The binder in this exercise covers a patch of the target built mostly from two loops. One, E88 to K91, is strongly charged; the other, F99 to F103, mixes greasy and aromatic side chains with exposed backbone. D80, on a nearby strand, adds a negative charge. The target is an NFACT RNA-binding domain-containing protein from a Chlorovirus, and the binder is a nanobody of 124 residues. All structures and binding outcomes here are computed; none has been measured.

Target sequence: MNMKFFEHNGFSVVAGTNARENDVLTMSSRTGDLWFHASGVPGSHVIVKSAANVDTDTVKFAAGIAAKMSKAPAGAVSVDYTDVSNVEKRKFSKAGEVFLLEFQTVYCRK

Starting nanobody: QVQLQESGGGLVQAGDSLRLSCAASGRTSDIFLMGWFRQAPGKEREFVAGINVDIGRPHYADFVKGRFTISRDNVKNTVYLQMNSLKPEDTAVYYCAARVGGRGRLSVDGFDYWGQGTQVTVSS

Folding the sequences together gives this model.
Amino acid sequence: MNMKFFEHNGFSVVAGTNARENDVLTMSSRTGDLWFHASGVPGSHVIVKSAANVDTDTVKFAAGIAAKMSKAPAGAVSVDYTDVSNVEKRKFSKAGEVFLLEFQTVYCRK
Amino acid sequence: QVQLQESGGGLVQAGDSLRLSCAASGRTSDIFLMGWFRQAPGKEREFVAGINVDIGRPHYADFVKGRFTISRDNVKNTVYLQMNSLKPEDTAVYYCAARVGGRGRLSVDGFDYWGQGTQVTVSS
């Protein structure tokens, strides 16, 4: 595993670097962890661990990582985020492929 | 294509129970989420409950408060809504809905296929 680890404002932030790492990271996360991914393009899953009281700056930080570690073109990037409990698999989902029940979107530049 | 057929609506009294059914046909293997919305006269259609059809995980609107239970019969491609302790304010047309897309919201815009609706009327 070659996941990337960050710390911001006392929160642990973890990013997958490939589809298998994304899958392992997301499926091992728990309710209260916040999940991030660049909208509609391939990219890393980014998790803010234990994010119940997360601040806006940490949300922007994690979204920035998701934007940077995505296939999105340079410029404005939409990043989806949600409690990991809203991130689900289907029976035949490919590694890294997930489905979102609910989400919010923030905009970043990369 | 997916077709959805609701059944089980009717007139009941406050405190009664009712079970709605929604049978799916067509390309049912594409369905990620099946669920129920309702629309009372003069109000917006609102999410009630949904279920991930593969893993069986249910999701409920806050107003449900444990009174309603969603379930799925994998063999029949059918989703059920068990409604207990019914109140007059539960009076609405109940719609079955299905989502094949992998990214959405638990709102009307997040669902791709709809049934015709079944009336539930709860009298005092």

Residues are numbered sequentially along each chain. In the starting model, the binder's CDR1 and CDR2 hold mainly the charged loop, while CDR3 runs along the greasy one. The template is the best design so far, at first the starting nanobody, and each mutant is compared with it.

Problem: Would R103P, in the binder's CDR3, help or hurt the interaction with the target?

Solution: Hurt, by prediction; the template stays. The binder's R103 forms a salt bridge with target D80 and lies against target F103. With P103 the model finds no pose it can trust. Proline is uncharged, so it cannot replace that salt bridge, which probably explains the loss.

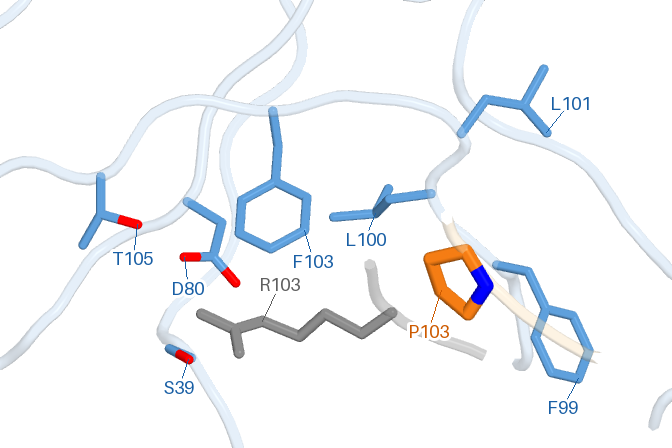
R103P in close-up, with the old side chain gray, the new one orange and target residues, including D80 and F103, blue. These views use one predicted model apiece and draw its polar contacts as dashes; the text follows the consensus of the predictions, so the two can differ.

Problem: Assuming the I31L + I55T + D109R mutant were built, with one mutation in each CDR, would it beat the template at binding the target?

Solution: Probably not; it is predicted to fall short, and the template is kept. I31 gives a backbone H-bond to target R90, I55 only grazes target E88 and K89, and D109 has no lasting contact. The mutant's pose is unreliable, and these contacts don't show which mutation is to blame.

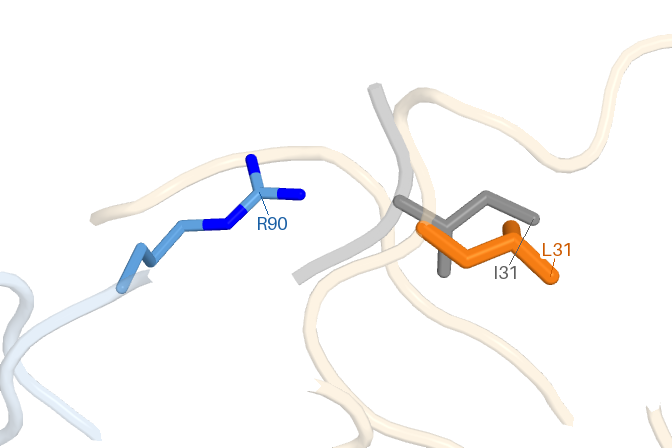
I31L in close-up, with target R90.

Problem: Describe the binding consequence of R105Q, in the binder's CDR3.

Solution: Improvement, as modelled, and Q105 enters the template. R105's side chain H-bonds to the backbone of target F103. Q105 keeps that bond and also rests against target E102 and F103, while the binder's R99 now touches target L101. Glutamine is polar but uncharged, so it can perhaps keep the H-bond without needing a partner for a charge.

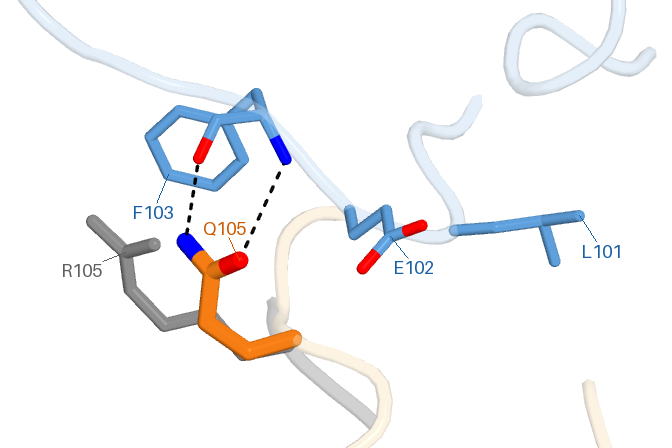
R105Q in close-up, with target L101, E102 and F103.

Problem: Would F32W, in the binder's CDR1, help or hurt the interaction with the target?

Solution: Help, and by a large predicted margin; W32 joins the template. F32 touches target R90, F99 and L101. W32 keeps all three and adds target E88 and L100. The likely reason is size: tryptophan's larger aromatic side chain covers more of this mixed surface.

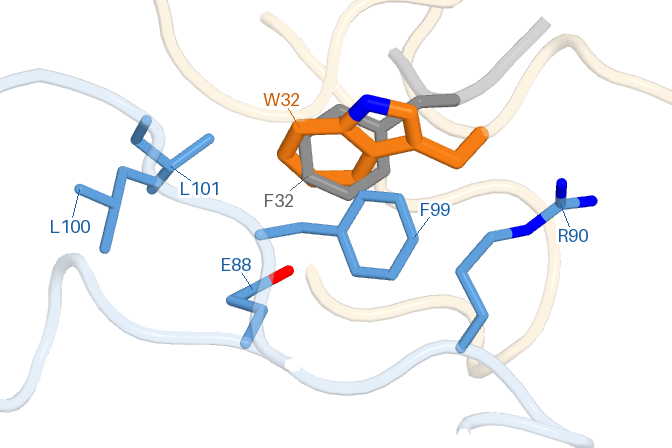
F32W in close-up, with target E88, R90, F99, L100 and L101.

Problem: Assuming the R57H mutant were built, changing the binder's CDR2, would it beat the template at binding the target?

Solution: Probably not; the prediction has them about even, so the template is unchanged. R57 has a salt bridge with target E88 and an H-bond to the backbone of target S85. H57 gives up the S85 bond but still H-bonds to E88 and lies against it. Keeping a polar partner for E88 may be enough to balance the loss.

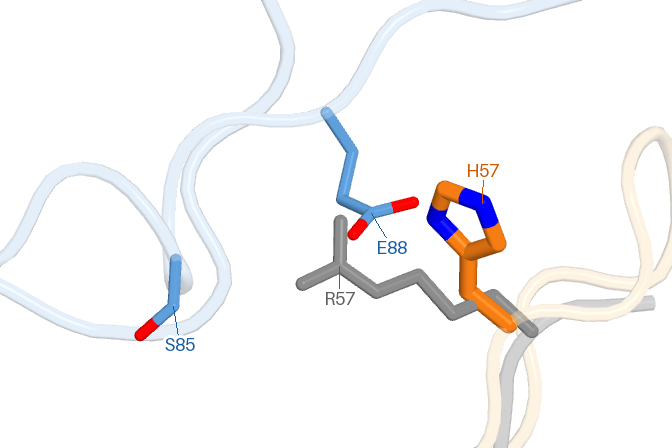
R57H in close-up, with target S85 and E88.

Problem: Describe the binding consequence of D30N + R57H + R103K, one mutation in each CDR.

Solution: Improvement, by prediction, and all three mutations are carried forward. N30 loses D30's backbone H-bond to target R90 and barely meets it now. H57 exchanges contacts as before, and K103 keeps the salt bridge with target D80 while adding an H-bond to target S39. Since R57H alone made little difference, the gain probably needs D30N, R103K or the combination; K103's preserved positive charge fits that, but proves nothing.

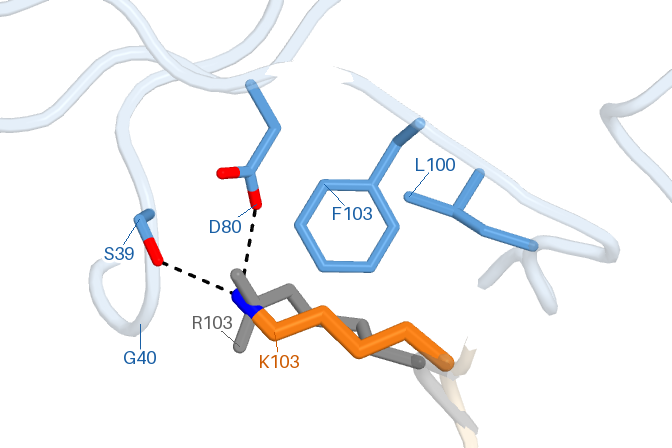
R103K in close-up, with target S39, G40, D80, L100 and F103.

Problem: Would G104A, in the binder's CDR3, help or hurt the interaction with the target?

Solution: Hurt, according to the model; the template keeps its glycine. G104 shares a backbone-to-backbone H-bond with target L100. In the mutant that bond is gone, and A104 makes only faint contacts with target L100 to F103. Even one extra methyl group may be too bulky here.

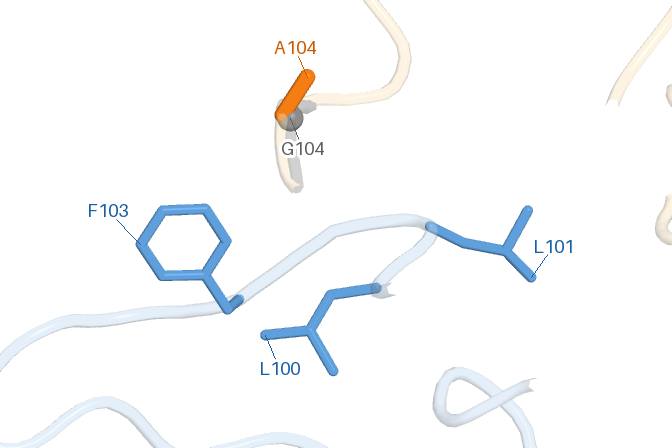
G104A in close-up, with target L100, L101 and F103.

Problem: Assuming the D54T + I55L + G104H mutant were built, with two mutations in CDR2 and one in CDR3, would it beat the template at binding the target?

Solution: Probably not; it is predicted to fall far short, and the template holds. D54 forms a salt bridge with target R90 and H-bonds to the backbone of target K91, I55 is marginal, and G104 bonds to L100's backbone. No dependable pose survives. Threonine has no charge to offer R90, a plausible part of the loss, though the three mutations can't be separated.

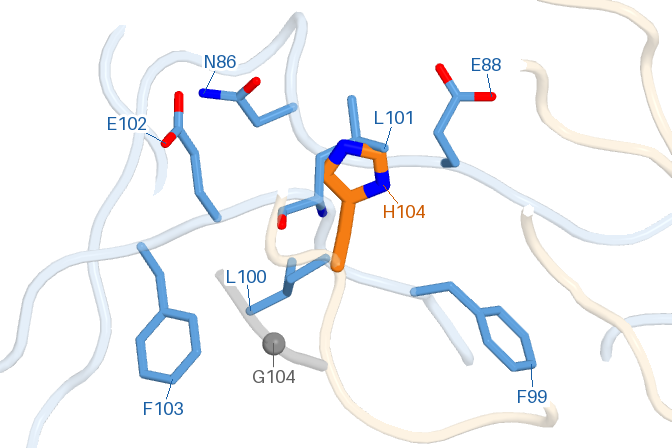
G104H, with the mutant laid onto the earlier design's pose, near target residues including L100, L101 and F103.

Problem: Describe the binding consequence of H57R + G104N + Q105R, one mutation in CDR2 and two in CDR3.

Solution: Decline, and a steep one by prediction; nothing is adopted. H57 holds target E88, G104 bonds to L100's backbone, and Q105 contacts target E102 and F103. The mutant has no convincing pose. Arginine served at 57 and 105 in earlier templates, so the bulkier N104 is a natural suspect, but it was not tested alone.

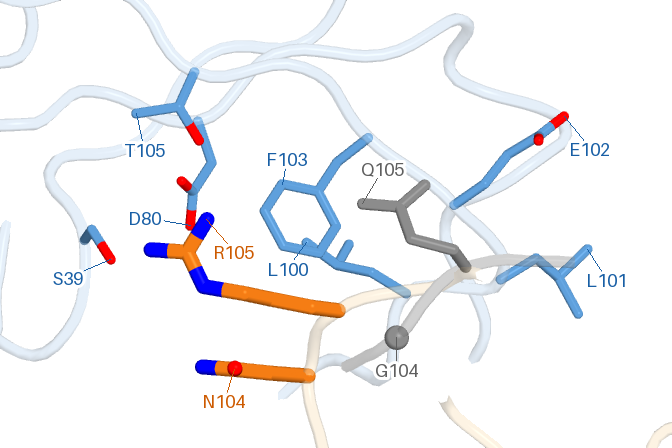
G104N and Q105R, with the mutant laid onto the earlier design's pose, near target residues including L100, E102 and F103.

Problem: Would H59R + G102V + L106M, one mutation in CDR2 and two in CDR3, help or hurt the interaction with the target?

Solution: Help, by prediction, and all three enter the template. H59 H-bonds to target E88 and touches L101; R59 instead H-bonds to target N86 and the backbone of S85. V102 keeps G102's backbone bond to target L100 and adds contact with F99, while M106 touches L101 and E102 just as L106 did. Valine's greasy side chain suits F99, but the credit can't be divided.

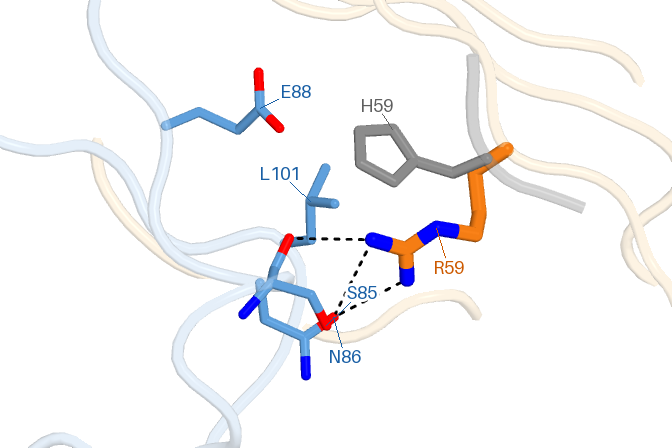
H59R in close-up, with target S85, N86, E88 and L101.

Problem: Assuming the S29N + G101E + M106I mutant were built, with one mutation in CDR1 and two in CDR3, would it beat the template at binding the target?

Solution: Probably not; the model places it far behind, and the template remains. S29 gives a backbone H-bond to target R90, G101 only brushes F99, and M106 lies against L101 and E102. The mutant's placement is too uncertain to read. E101 would put a charge beside aromatic F99, a possible cause among three.

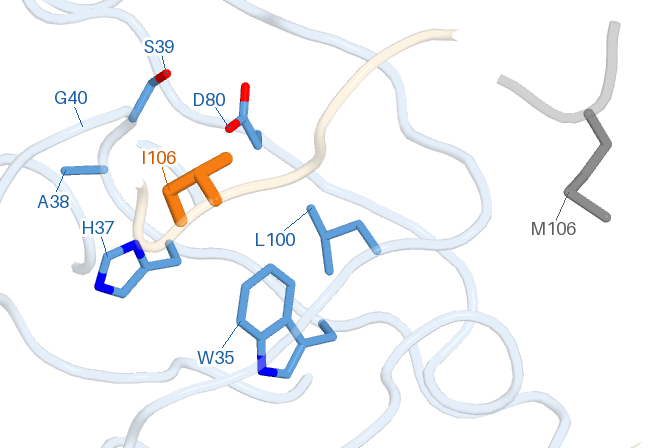
M106I, with the mutant laid onto the earlier design's pose, near target residues including W35, D80 and L100.

Problem: Describe the binding consequence of R59L + V102E + G104F, one mutation in CDR2 and two in CDR3.

Solution: Decline, by prediction, so the template stands. The binder shifts to a different part of the target: L59 meets target R20, D23 and M27, E102 pairs with target K49, and F104 settles among M3, F5, L25 and S28. The polar contacts of R59 with S85 and N86 are lost, as are the backbone bonds of V102 and G104 with L100. Two added greasy side chains may favor the other site, though no single mutation can be blamed.

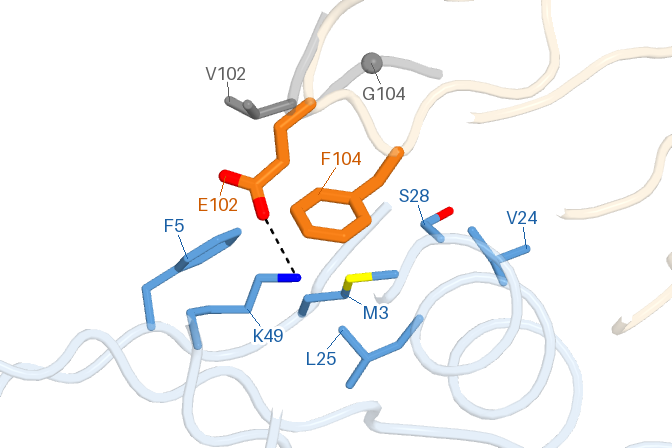
V102E and G104F, with the old binder laid onto the new pose, near target residues including M3, F5 and K49.

Problem: Would I55L + R59L + R99Y, two mutations in CDR2 and one in CDR3, help or hurt the interaction with the target?

Solution: Hurt, badly, in the model's view; the template is untouched. I55 contributes little, but R59 H-bonds to target N86 and S85's backbone, and R99 to the backbones of L100 and L101. The mutant yields no trustworthy pose. Leucine can't H-bond through its side chain, so R59L probably costs something, with R99Y's share unknown.

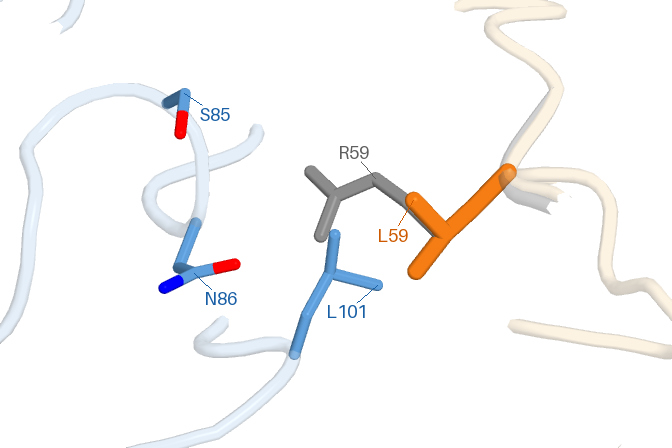
R59L, with the mutant laid onto the earlier design's pose, near target S85, N86 and L101.

Problem: Assuming the N30W mutant were built, changing the binder's CDR1, would it beat the template at binding the target?

Solution: Probably not; a large drop is predicted, and N30 stays. N30 has only a faint contact with target R90, so there is little to lose directly, yet the mutant's pose can't be relied on. Tryptophan's bulk may not fit here, but the contacts alone don't explain so large an effect.

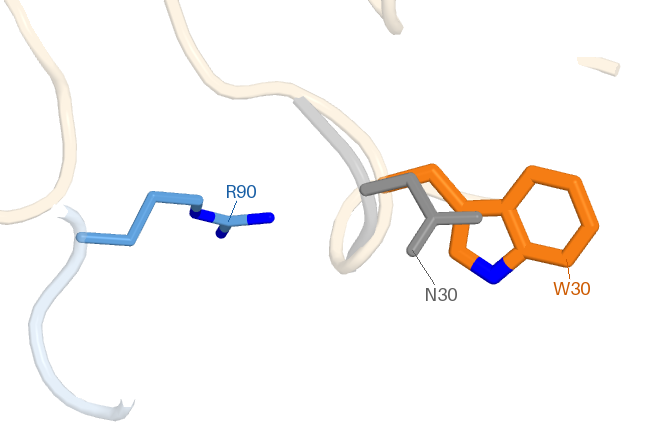
N30W, with the mutant laid onto the earlier design's pose, near target R90.

Problem: Describe the binding consequence of N30D + R59K + G104R, one mutation in each CDR.

Solution: Decline, a large one as computed; the template is retained. D30 still barely meets target R90, K59 keeps the H-bond to N86 but not the one to S85, and R104 trades its backbone bond with L100 for contacts with F103 and T105. Elsewhere, S29 and I31 lose their backbone bonds to R90, and W32 loses E88. Arginine's size at 104 may disturb the fit, but the mutations came together.

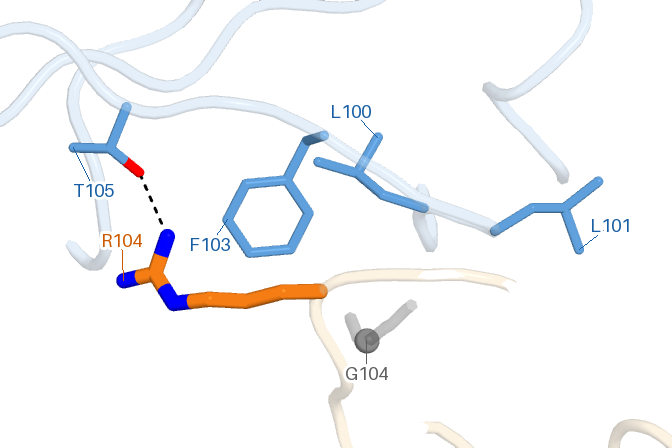
G104R in close-up, with target L100, L101, F103 and T105.

Problem: Would S29D + N52D + M106E, one mutation in each CDR, help or hurt the interaction with the target?

Solution: Hurt, and severely by prediction; the template goes on unchanged. S29 bonds to target R90 through its backbone, N52 H-bonds to E88 and the backbone of K89, and M106 touches L101 and E102. The mutant has no credible pose. D52 and E106 would set negative charges near the target's own E88 and E102, so repulsion is a likely contributor.

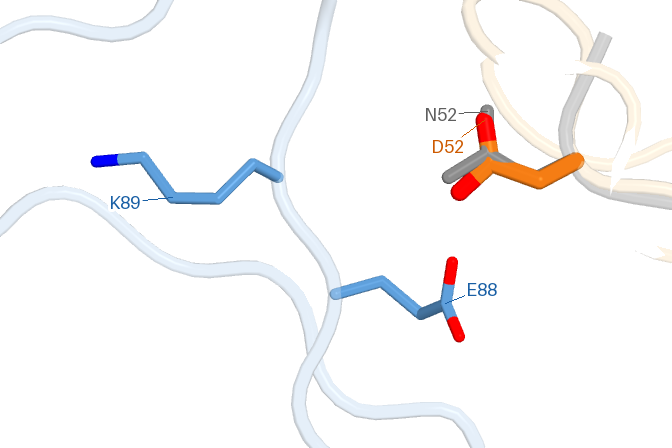
N52D, with the mutant laid onto the earlier design's pose, near target E88 and K89.

Problem: Assuming the W32F mutant were built, changing the binder's CDR1, would it beat the template at binding the target?

Solution: Probably not; it is predicted to fall far short, and W32 is kept. W32 touches target E88, R90, F99, L100 and L101, while F32 reaches only R90, F99 and L101. The smaller aromatic ring presumably covers too little, mirroring the large gain when tryptophan came in.

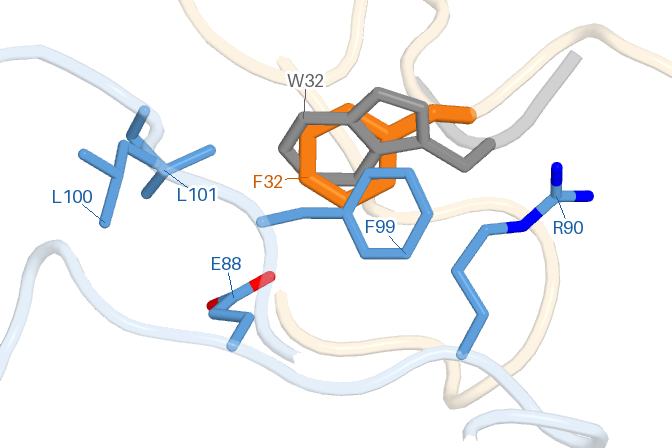
W32F in close-up, with target E88, R90, F99, L100 and L101.

Problem: Describe the binding consequence of R59I + R99L + G104I, one mutation in CDR2 and two in CDR3.

Solution: Decline, again a large one in the prediction, and the template survives. R59 H-bonds to target N86 and S85's backbone, R99 to the backbones of L100 and L101, and G104 to L100 through its own backbone. No pose for the mutant is dependable. Isoleucine and leucine side chains can't H-bond, which probably matters at 59 and 99, though the shares stay unknown.

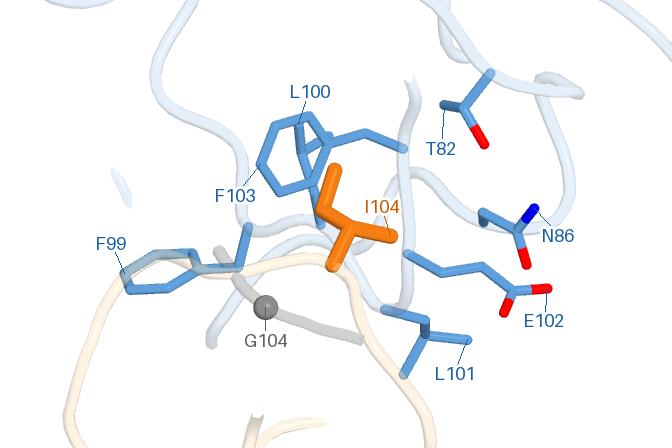
G104I, with the mutant laid onto the earlier design's pose, near target residues including F99, L100 and F103.

The best design overall is therefore the template formed when H59R + G102V + L106M came in, predicted to bind far better than the starting nanobody.

Final nanobody: QVQLQESGGGLVQAGDSLRLSCAASGRTSNIWLMGWFRQAPGKEREFVAGINVDIGHPRYADFVKGRFTISRDNVKNTVYLQMNSLKPEDTAVYYCAARVGVKGQMSVDGFDYWGQGTQVTVSS

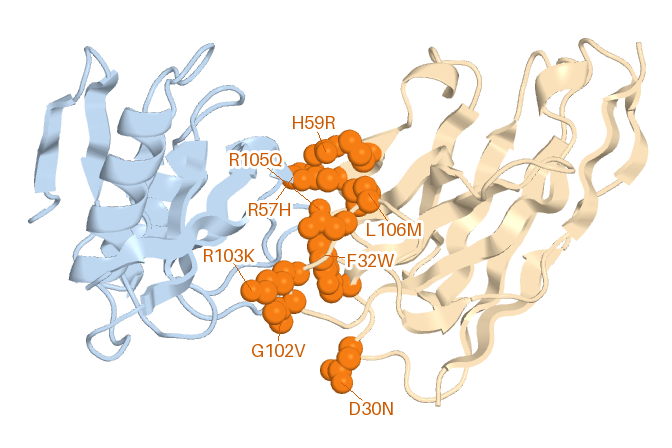
The whole final complex, with the target pale blue, the binder pale orange and the side chains that differ from the start as orange spheres.

What does this target want from a binder? The predictions favor a large aromatic side chain at 32, where tryptophan clearly beats phenylalanine against E88, R90 and the F99 to L101 stretch. Position 103 wants a positive charge for D80: arginine and lysine both serve, and proline does not. Position 105 prefers uncharged, polar glutamine to arginine. At 57, arginine and histidine are about equal, both engaging E88.

Glycine looks best at 104. Alanine alone is predicted to weaken binding, and every larger residue tried there sat in a losing combination. Position 30 accepts aspartate or asparagine, but not tryptophan.

Other lessons are less certain because the mutations came in groups. Arginine at 59, valine at 102 and methionine at 106 arrived together in a winning set. D54, N52 and R99 make polar contacts worth keeping, since each set that replaced one of them lost. It also seems wise to avoid greasy side chains at 59 and new negative charges facing E88 or E102.